User: The target is UPF0122 protein MYPE4850 from Malacoplasma penetrans: MKELDLSQISLLIDFYGNLLTDKQLQNLIDYYFNDLSLSEIAANNNVSRTAIHDSIKKSKNELEQFENKLKFIYRFNLRKEIYKQIKDNNLLDQLLETEVEQLWKTK

The starting antibody Fv, numbered sequentially along each chain, is: VH: QVQLVQSGAEVKKPGSSVKVSCKASGGTFSTYIYSWVRQAPGQGLEYLGEVRVLLNVANYNKKFKGRVTITADKSTSTAYMELSSLRSEDTAVYYCARSHRLVLMDENPGYYWGQGTMVTVSS VL: DVVMTQSPLSLPVTLGQPASISCRSSQSLVDYLDDIRLNWFQQRPGQSPRRLIYKASNRASGVPDRFSGSGSGTDFTLKISRVEAEDVGVYYCMQNLVFTVTFGQGTKLEIK

A model of the two together, with the target as the first chain:
Amino acid sequence: MKELDLSQISLLIDFYGNLLTDKQLQNLIDYYFNDLSLSEIAANNNVSRTAIHDSIKKSKNELEQFENKLKFIYRFNLRKEIYKQIKDNNLLDQLLETEVEQLWKTK
Amino acid sequence: QVQLVQSGAEVKKPGSSVKVSCKASGGTFSTYIYSWVRQAPGQGLEYLGEVRVLLNVANYNKKFKGRVTITADKSTSTAYMELSSLRSEDTAVYYCARSHRLVLMDENPGYYWGQGTMVTVSS
Amino acid sequence: DVVMTQSPLSLPVTLGQPASISCRSSQSLVDYLDDIRLNWFQQRPGQSPRRLIYKASNRASGVPDRFSGSGSGTDFTLKISRVEAEDVGVYYCMQNLVFTVTFGQGTKLEIK
Repeated sequence: MKELDLSQISLLIDFYGNLLTDKQLQNLIDYYFNDLSLSEIAANNNVSRTAIHDSIKKSKNELEQFENKLKFIYRFNLRKEIYKQIKDNNLLDQLLETEVEQLWKTK
Repeated sequence: QVQLVQSGAEVKKPGSSVKVSCKASGGTFSTYIYSWVRQAPGQGLEYLGEVRVLLNVANYNKKFKGRVTITADKSTSTAYMELSSLRSEDTAVYYCARSHRLVLMDENPGYYWGQGTMVTVSS
Repeated sequence: DVVMTQSPLSLPVTLGQPASISCRSSQSLVDYLDDIRLNWFQQRPGQSPRRLIYKASNRASGVPDRFSGSGSGTDFTLKISRVEAEDVGVYYCMQNLVFTVTFGQGTKLEIK
């Protein structure tokens, strides 16, 4: 189950975590960052181990599909070299804020 | 002008709890990760855990499993760390620190530390 | 957990001379995007830590250019080209690739 590179899943969560339900996100955090077993997460949530396994697998697939379709991580990686050339820290801060801030807000 | 201001020093008895606050100013509070690091007298730095404010999730160093709770209050721009079942070994300076919500935005000059809070656990 | 090992733990240096601090990680610190998640912090006596270096070799804002970082994979070095009196303190490496975030033991830099 923990076969993704931990830095990859961390990036997927950082860019797309707000698109998951609170429960999906918490299960991923518990599994990958709090190092809880599937059985421990299941016990904490009063569900079967299989339900947690399926939730984590579905959440991983959704994160990967978001990146496959939207390419936010890929495109940010390309822009990093451009960002290194910006000397105006105020402008740079504004640009970096557009990468993540408010992406998932709706009104 | 980022500033992290922590609550004052505390003296606690073994078995009790302590809750340390970290008031943030500057920037948008919800876009950051707030971390807690401690330093026992004459010792090195030890990471307790962090909260991702926007995602509203926390993760903790396993050494402190069950004893540490890290939270954030968006309405007051304040992060908290609560350590329960205190022992004399928990005597330390507790620091809050701020980094960007995304690891890759950590490149900007924004890894800031609070002034520290001395917590003394004695009988 | 990723173990971070610093050497030396105590570093007496003559003013104006270079200093070098080594840090070794128990695993590679290269992330999915090929960035190296290694940081150096300075803690002056009685102060909070401050970041000197991020991503192994990038100086944080306001850090003098006499500080430089290098290394790749598992072996990293912080160098001070000419030690000044204000450089006295403890230096920590830190990895932020894998949670839990971990620090080296610290290197105490003193003027002899």

All structures and binding effects here are computed rather than measured. What does VH L54F do?

Reply: This mutant comes out ahead in the prediction and becomes the reference. In CDR-H2, L54 has no consistent partner, whereas phenylalanine rests against target D14. The larger ring plausibly reaches surface that leucine misses, although VH N108 loses its packing against target L96.

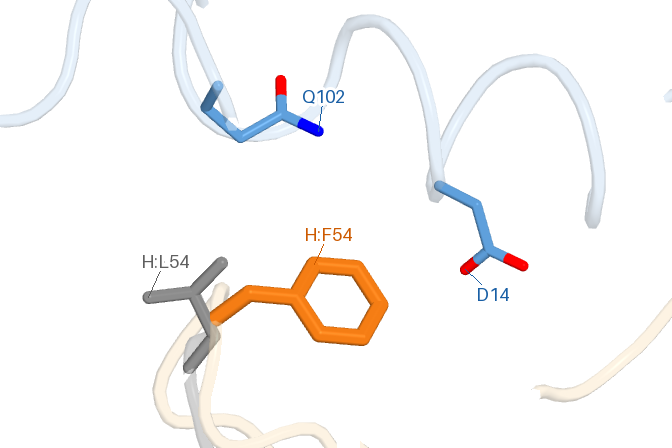
VH L54F near target D14 and Q102, with the old side chain gray, the new one orange and target residues blue. Each close-up shows one of several predicted models, with close polar atoms joined by dashes; the discussion ignores those that don't recur across predictions.

User: What about VL S61Q?

Reply: The prediction is about level, so the reference stays. This CDR-L2 serine only grazes target N89, and glutamine finds no lasting contact, suggesting that the position contributes little.

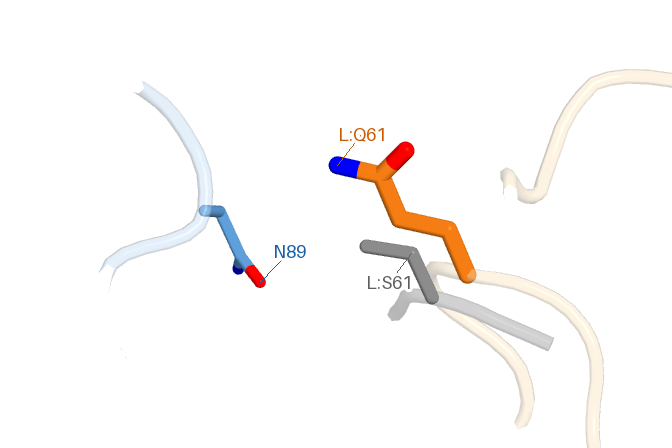
VL S61Q with target N89.

User: How does VH P109Y fare?

Reply: It roughly ties with the reference and is not kept. The CDR-H3 proline has no regular contact, while tyrosine lies against target L96 and V100 and hydrogen-bonds to E97 and the L96 and E97 backbone. However, the pose shifts and VL Y32 leaves target L11, which may offset those additions.

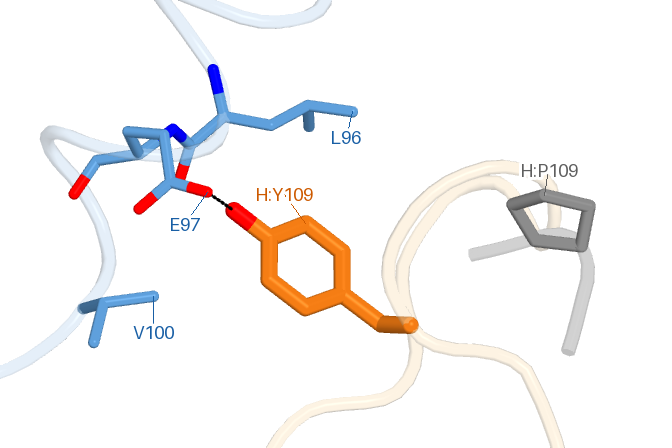
VH P109Y with target L96, E97 and V100, the old binder overlaid on the new pose.

User: And VH R52L/E107W?

Reply: This mutant falls far behind in the prediction. In the reference, CDR-H2 R52 forms a salt bridge with target D14, and CDR-H3 E107 touches target L96. The mutant cannot be placed reliably, so its contacts are unknown. Losing the salt bridge is a plausible cause, but the bulky tryptophan could also matter.

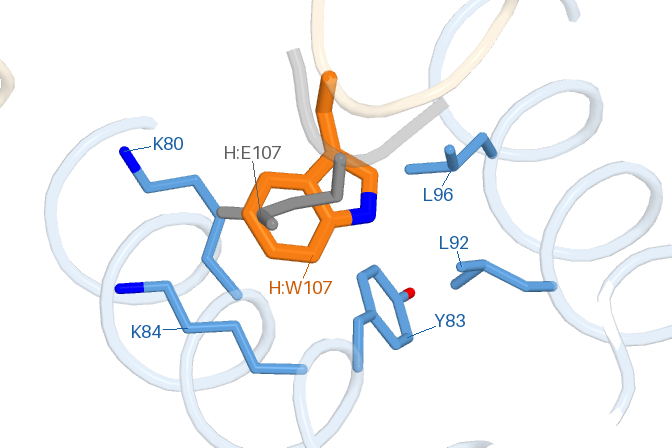
VH E107W with target K80, Y83, K84, L92 and L96.

User: What happens with VH Y32N/V103M?

Reply: The predicted standing hardly moves, and neither edit is retained. In CDR-H1, asparagine gives up the tyrosine's hydrogen bond to target E97. In CDR-H3, methionine settles against target F76, which valine only brushed. The pose shifts, and the loss and gain may cancel.

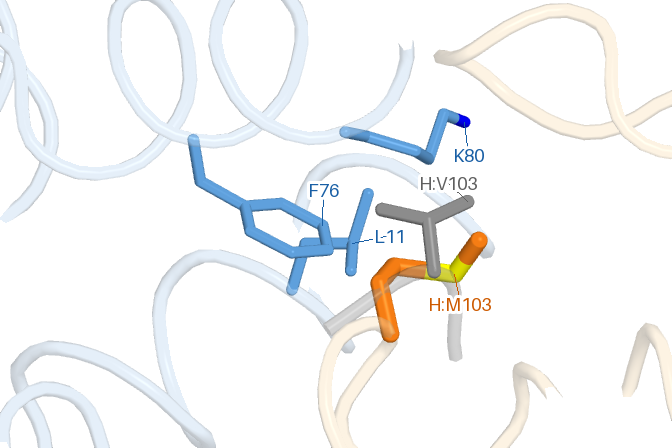
VH V103M with target L11, F76 and K80.

User: How about VH L102N/M105Y?

Reply: It comes out about even, leaving the reference unchanged. In CDR-H3, L102 only skims target D14, while asparagine meets both D14 and F15. Tyrosine trades methionine's contact with target L96 for F15, F76 and E99, adding a hydrogen bond to the E99 backbone. The broader contact brings no clear predicted benefit.

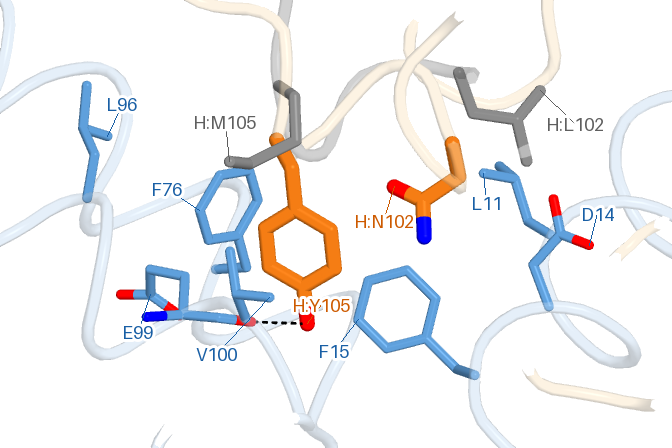
VH L102N/M105Y with target L11, D14, F15, F76, L96, E99 and V100.

User: What does VH L102I/VL S61T give?

Reply: The prediction is essentially unchanged, so both edits are set aside. Isoleucine fits against target D14, F15 and V100, where leucine made only glancing contact with D14. Threonine, like serine, hardly reaches target N89. Elsewhere, VH T28 and T31 gain target E101, but VL Y32 loses target L11.

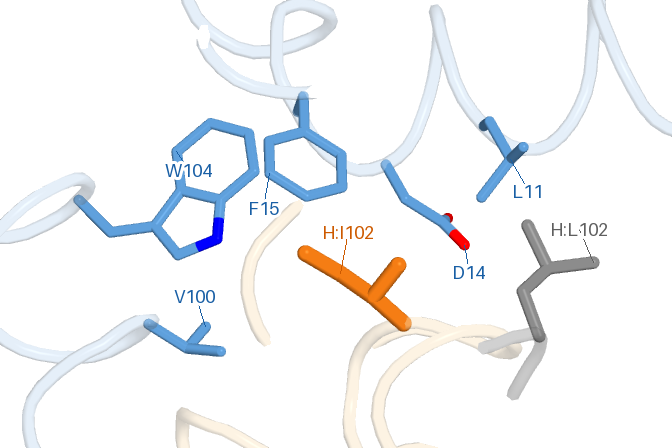
VH L102I with target L11, D14, F15, V100 and W104, the old binder overlaid on the new pose.

User: And VH N108F with VL V98G/F99M?

Reply: This mutant comes out slightly ahead in the prediction and becomes the reference. In CDR-H3, phenylalanine exchanges asparagine's hydrogen bond to target D93 for packing against Y83, K84, L92 and L96, a largely hydrophobic helical patch that should suit a ring. In CDR-L3, methionine keeps the old phenylalanine's contact with target F33 and adds S10, I13 and I29, while VL position 98 stays peripheral. No single edit can be given the credit.

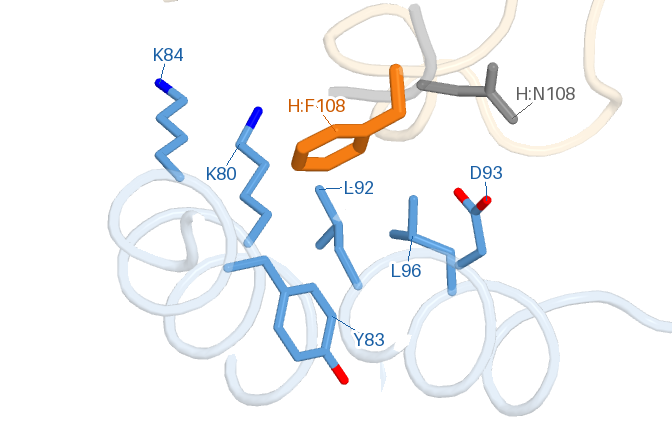
VH N108F with target K80, Y83, K84, L92, D93 and L96.

User: What about VH P109Y/VL T100K?

Reply: The prediction puts it ahead, and both edits join the reference. In CDR-L3, threonine scarcely reaches target F33, whereas lysine lies against it and forms a salt bridge with target D35. VH K62 loses its own bridge to that aspartate, and VL D1 brings a like charge near it. VH Y109 only grazes target L96, where proline had no stable contact. Since P109Y alone was neutral on an earlier reference, lysine is the likelier contributor, though it is not tested alone.

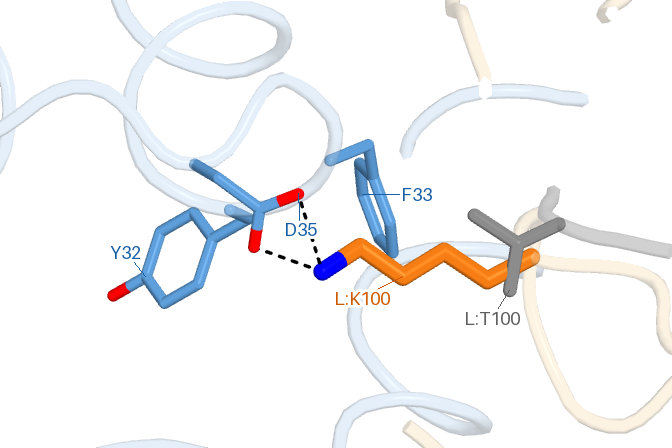
VL T100K with target Y32, F33 and D35.

User: How does VH V103F/E107D compare?

Reply: It runs about level with the reference and is not adopted. Phenylalanine firms up valine's faint contact with target L11. Glutamate lay against target K80 and K84, while the shorter aspartate keeps only K84 but forms a salt bridge with it. VL Y32 loses its hydrogen bond to target Q8, possibly balancing the gains.

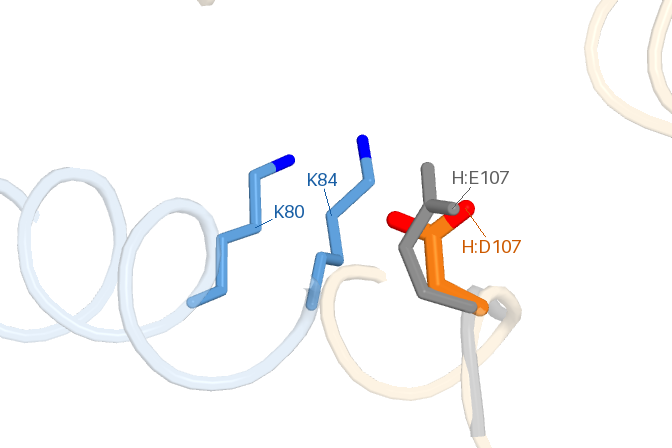
VH E107D with target K80 and K84.

User: What does VL L33I do?

Reply: It makes little difference to the prediction, so leucine stays. This CDR-L1 leucine touches target L11 and I73, and isoleucine retains only L11. Either aliphatic shape seems acceptable here.

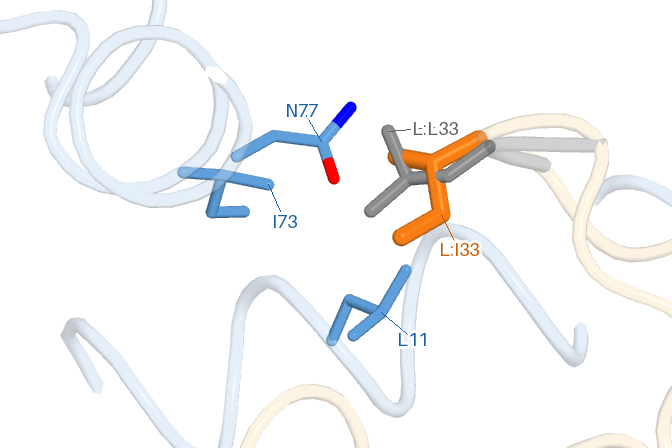
VL L33I with target L11, I73 and N77.

User: And VH M105K?

Reply: This mutant comes out behind in the prediction and is dropped. Methionine sits against target F76, L96 and E99. Lysine instead contacts target L92 and hydrogen-bonds to the I86 backbone. The pose shifts, and CDR-H2 loses contacts with target N18, L25 and N34. A charged tip probably suits methionine's largely nonpolar site poorly.

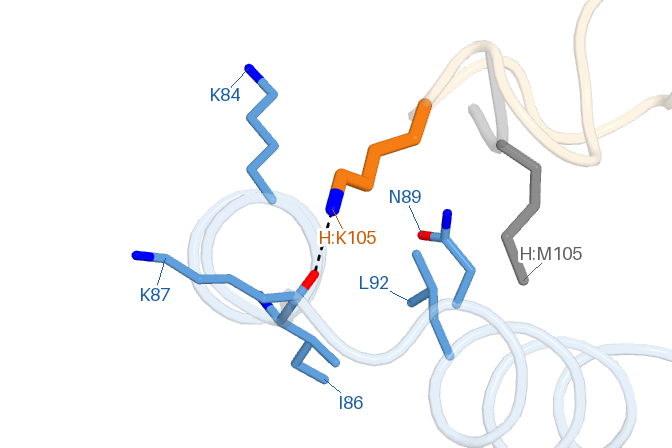
VH M105K with target K84, I86, K87, N89 and L92, the old binder overlaid on the new pose.

User: What happens with VH S30N?

Reply: The result is a near tie, and the reference holds. Neither serine nor asparagine at this CDR-H1 position engages the target consistently, which fits the lack of effect.

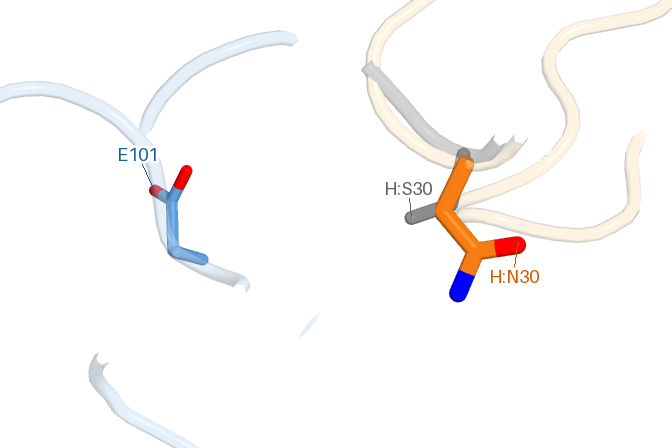
VH S30N with target E101.

User: How about VH R101W/M105L with VL M99F?

Reply: The prediction places it behind the reference, which stands. In CDR-H3, tryptophan replaces arginine's hydrogen bond to the target D14 backbone with packing against D14, F15, L103 and W104. Leucine keeps target F76 and L96 but loses E99. VL F99 retains methionine's partners and adds target D14. Meanwhile, VH L102 loses target D14 and VH L104 loses target F15. The new rings may crowd this area, but the edits' effects cannot be separated.

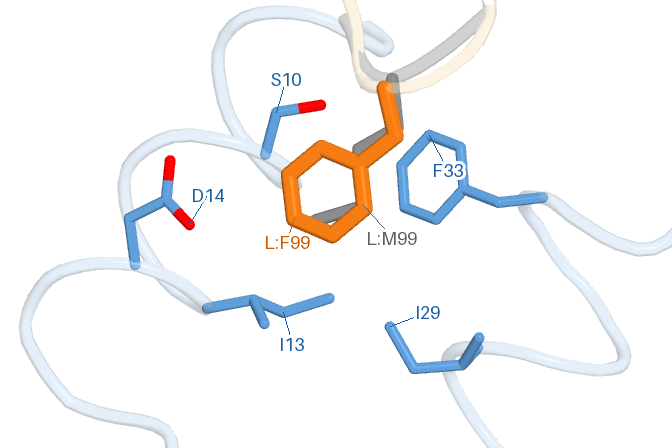
VL M99F with target S10, I13, D14, I29 and F33.

User: What does VH E107L/VL D31Q give?

Reply: It lands behind in the prediction, and neither edit is kept. Leucine retains target K84 but loses K80, removing a negative charge beside these lysines. In CDR-L1, aspartate only brushed target S7, while glutamine contacts S7 and L11 and hydrogen-bonds to the S7 backbone. Neighbouring VL Y32 loses its hydrogen bonds to target S7 and Q8. Either the missing charge or that disruption could be responsible.

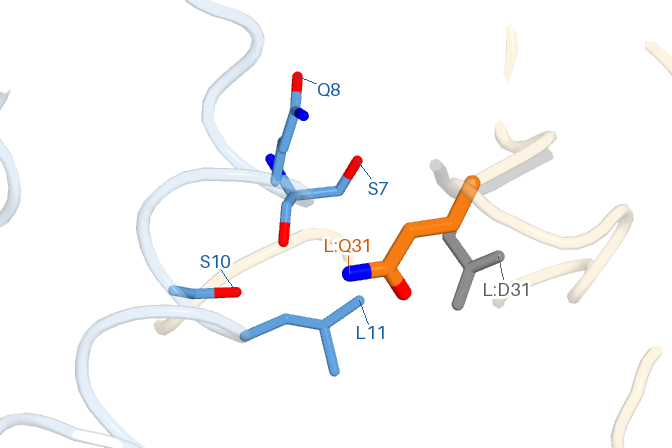
VL D31Q with target S7, Q8, S10 and L11.

User: And VL Y32F?

Reply: It comes out roughly even, so tyrosine remains. Phenylalanine preserves the backbone hydrogen bond to target S7 and the packing against Q8, swaps target L11 for D5, and loses the hydrogen bond to Q8. The hydroxyl appears dispensable.

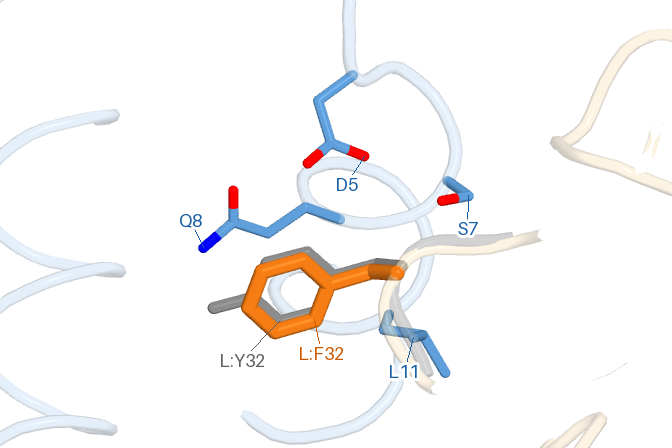
VL Y32F with target D5, S7, Q8 and L11.

User: Which design ranks highest overall?

Reply: The mutant carrying VH L54F/N108F/P109Y and VL V98G/F99M/T100K comes out far ahead of the start, with a confidently predicted interface. Its sequence is: VH: QVQLVQSGAEVKKPGSSVKVSCKASGGTFSTYIYSWVRQAPGQGLEYLGEVRVFLNVANYNKKFKGRVTITADKSTSTAYMELSSLRSEDTAVYYCARSHRLVLMDEFYGYYWGQGTMVTVSS VL: DVVMTQSPLSLPVTLGQPASISCRSSQSLVDYLDDIRLNWFQQRPGQSPRRLIYKASNRASGVPDRFSGSGSGTDFTLKISRVEAEDVGVYYCMQNLGMKVTFGQGTKLEIK

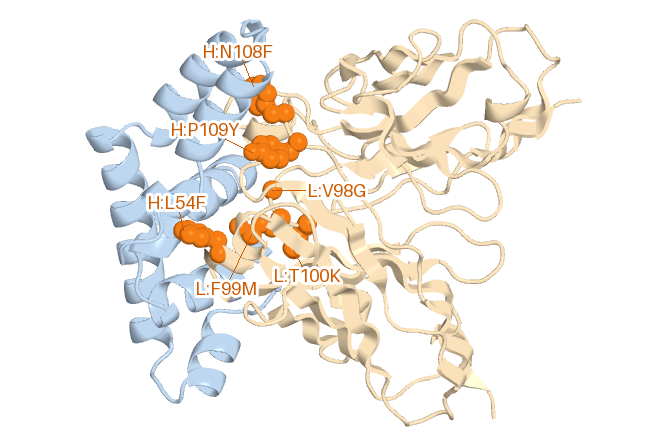
The whole final complex, with the target pale blue, the binder pale orange and side chains that differ from the start as orange spheres.

User: What does this target want from a binder?

Reply: The predictions favor hydrophobic packing along its helices, supported by complementary charges. VH F54, L55 and V57 cover the area around target N18, L25 and I29, while flexible VL M99 meets target I13 and F33. Nonpolar VH L104 and M105 sit by target F76, and aromatic VH F108 covers target Y83, L92 and L96.

The favored charges are positive at VH R52 for target D14 and at VL K100 for target D35, and negative at VL D35 and VH E107 near target K80 and, for E107, K84. Hydrogen bonds link VH R101 to the target D14 backbone and the VL Y32 backbone to target S7, with either tyrosine or phenylalanine serving at that VL position.

The predictions argue against lysine at VH 105. They also disfavor the combinations that replace VH R52 or R101, or put a nonpolar residue at VH 107, although those edits are never isolated. Extra contacts alone often leave predicted binding unchanged, so each gain needs weighing against what the rest of the interface loses.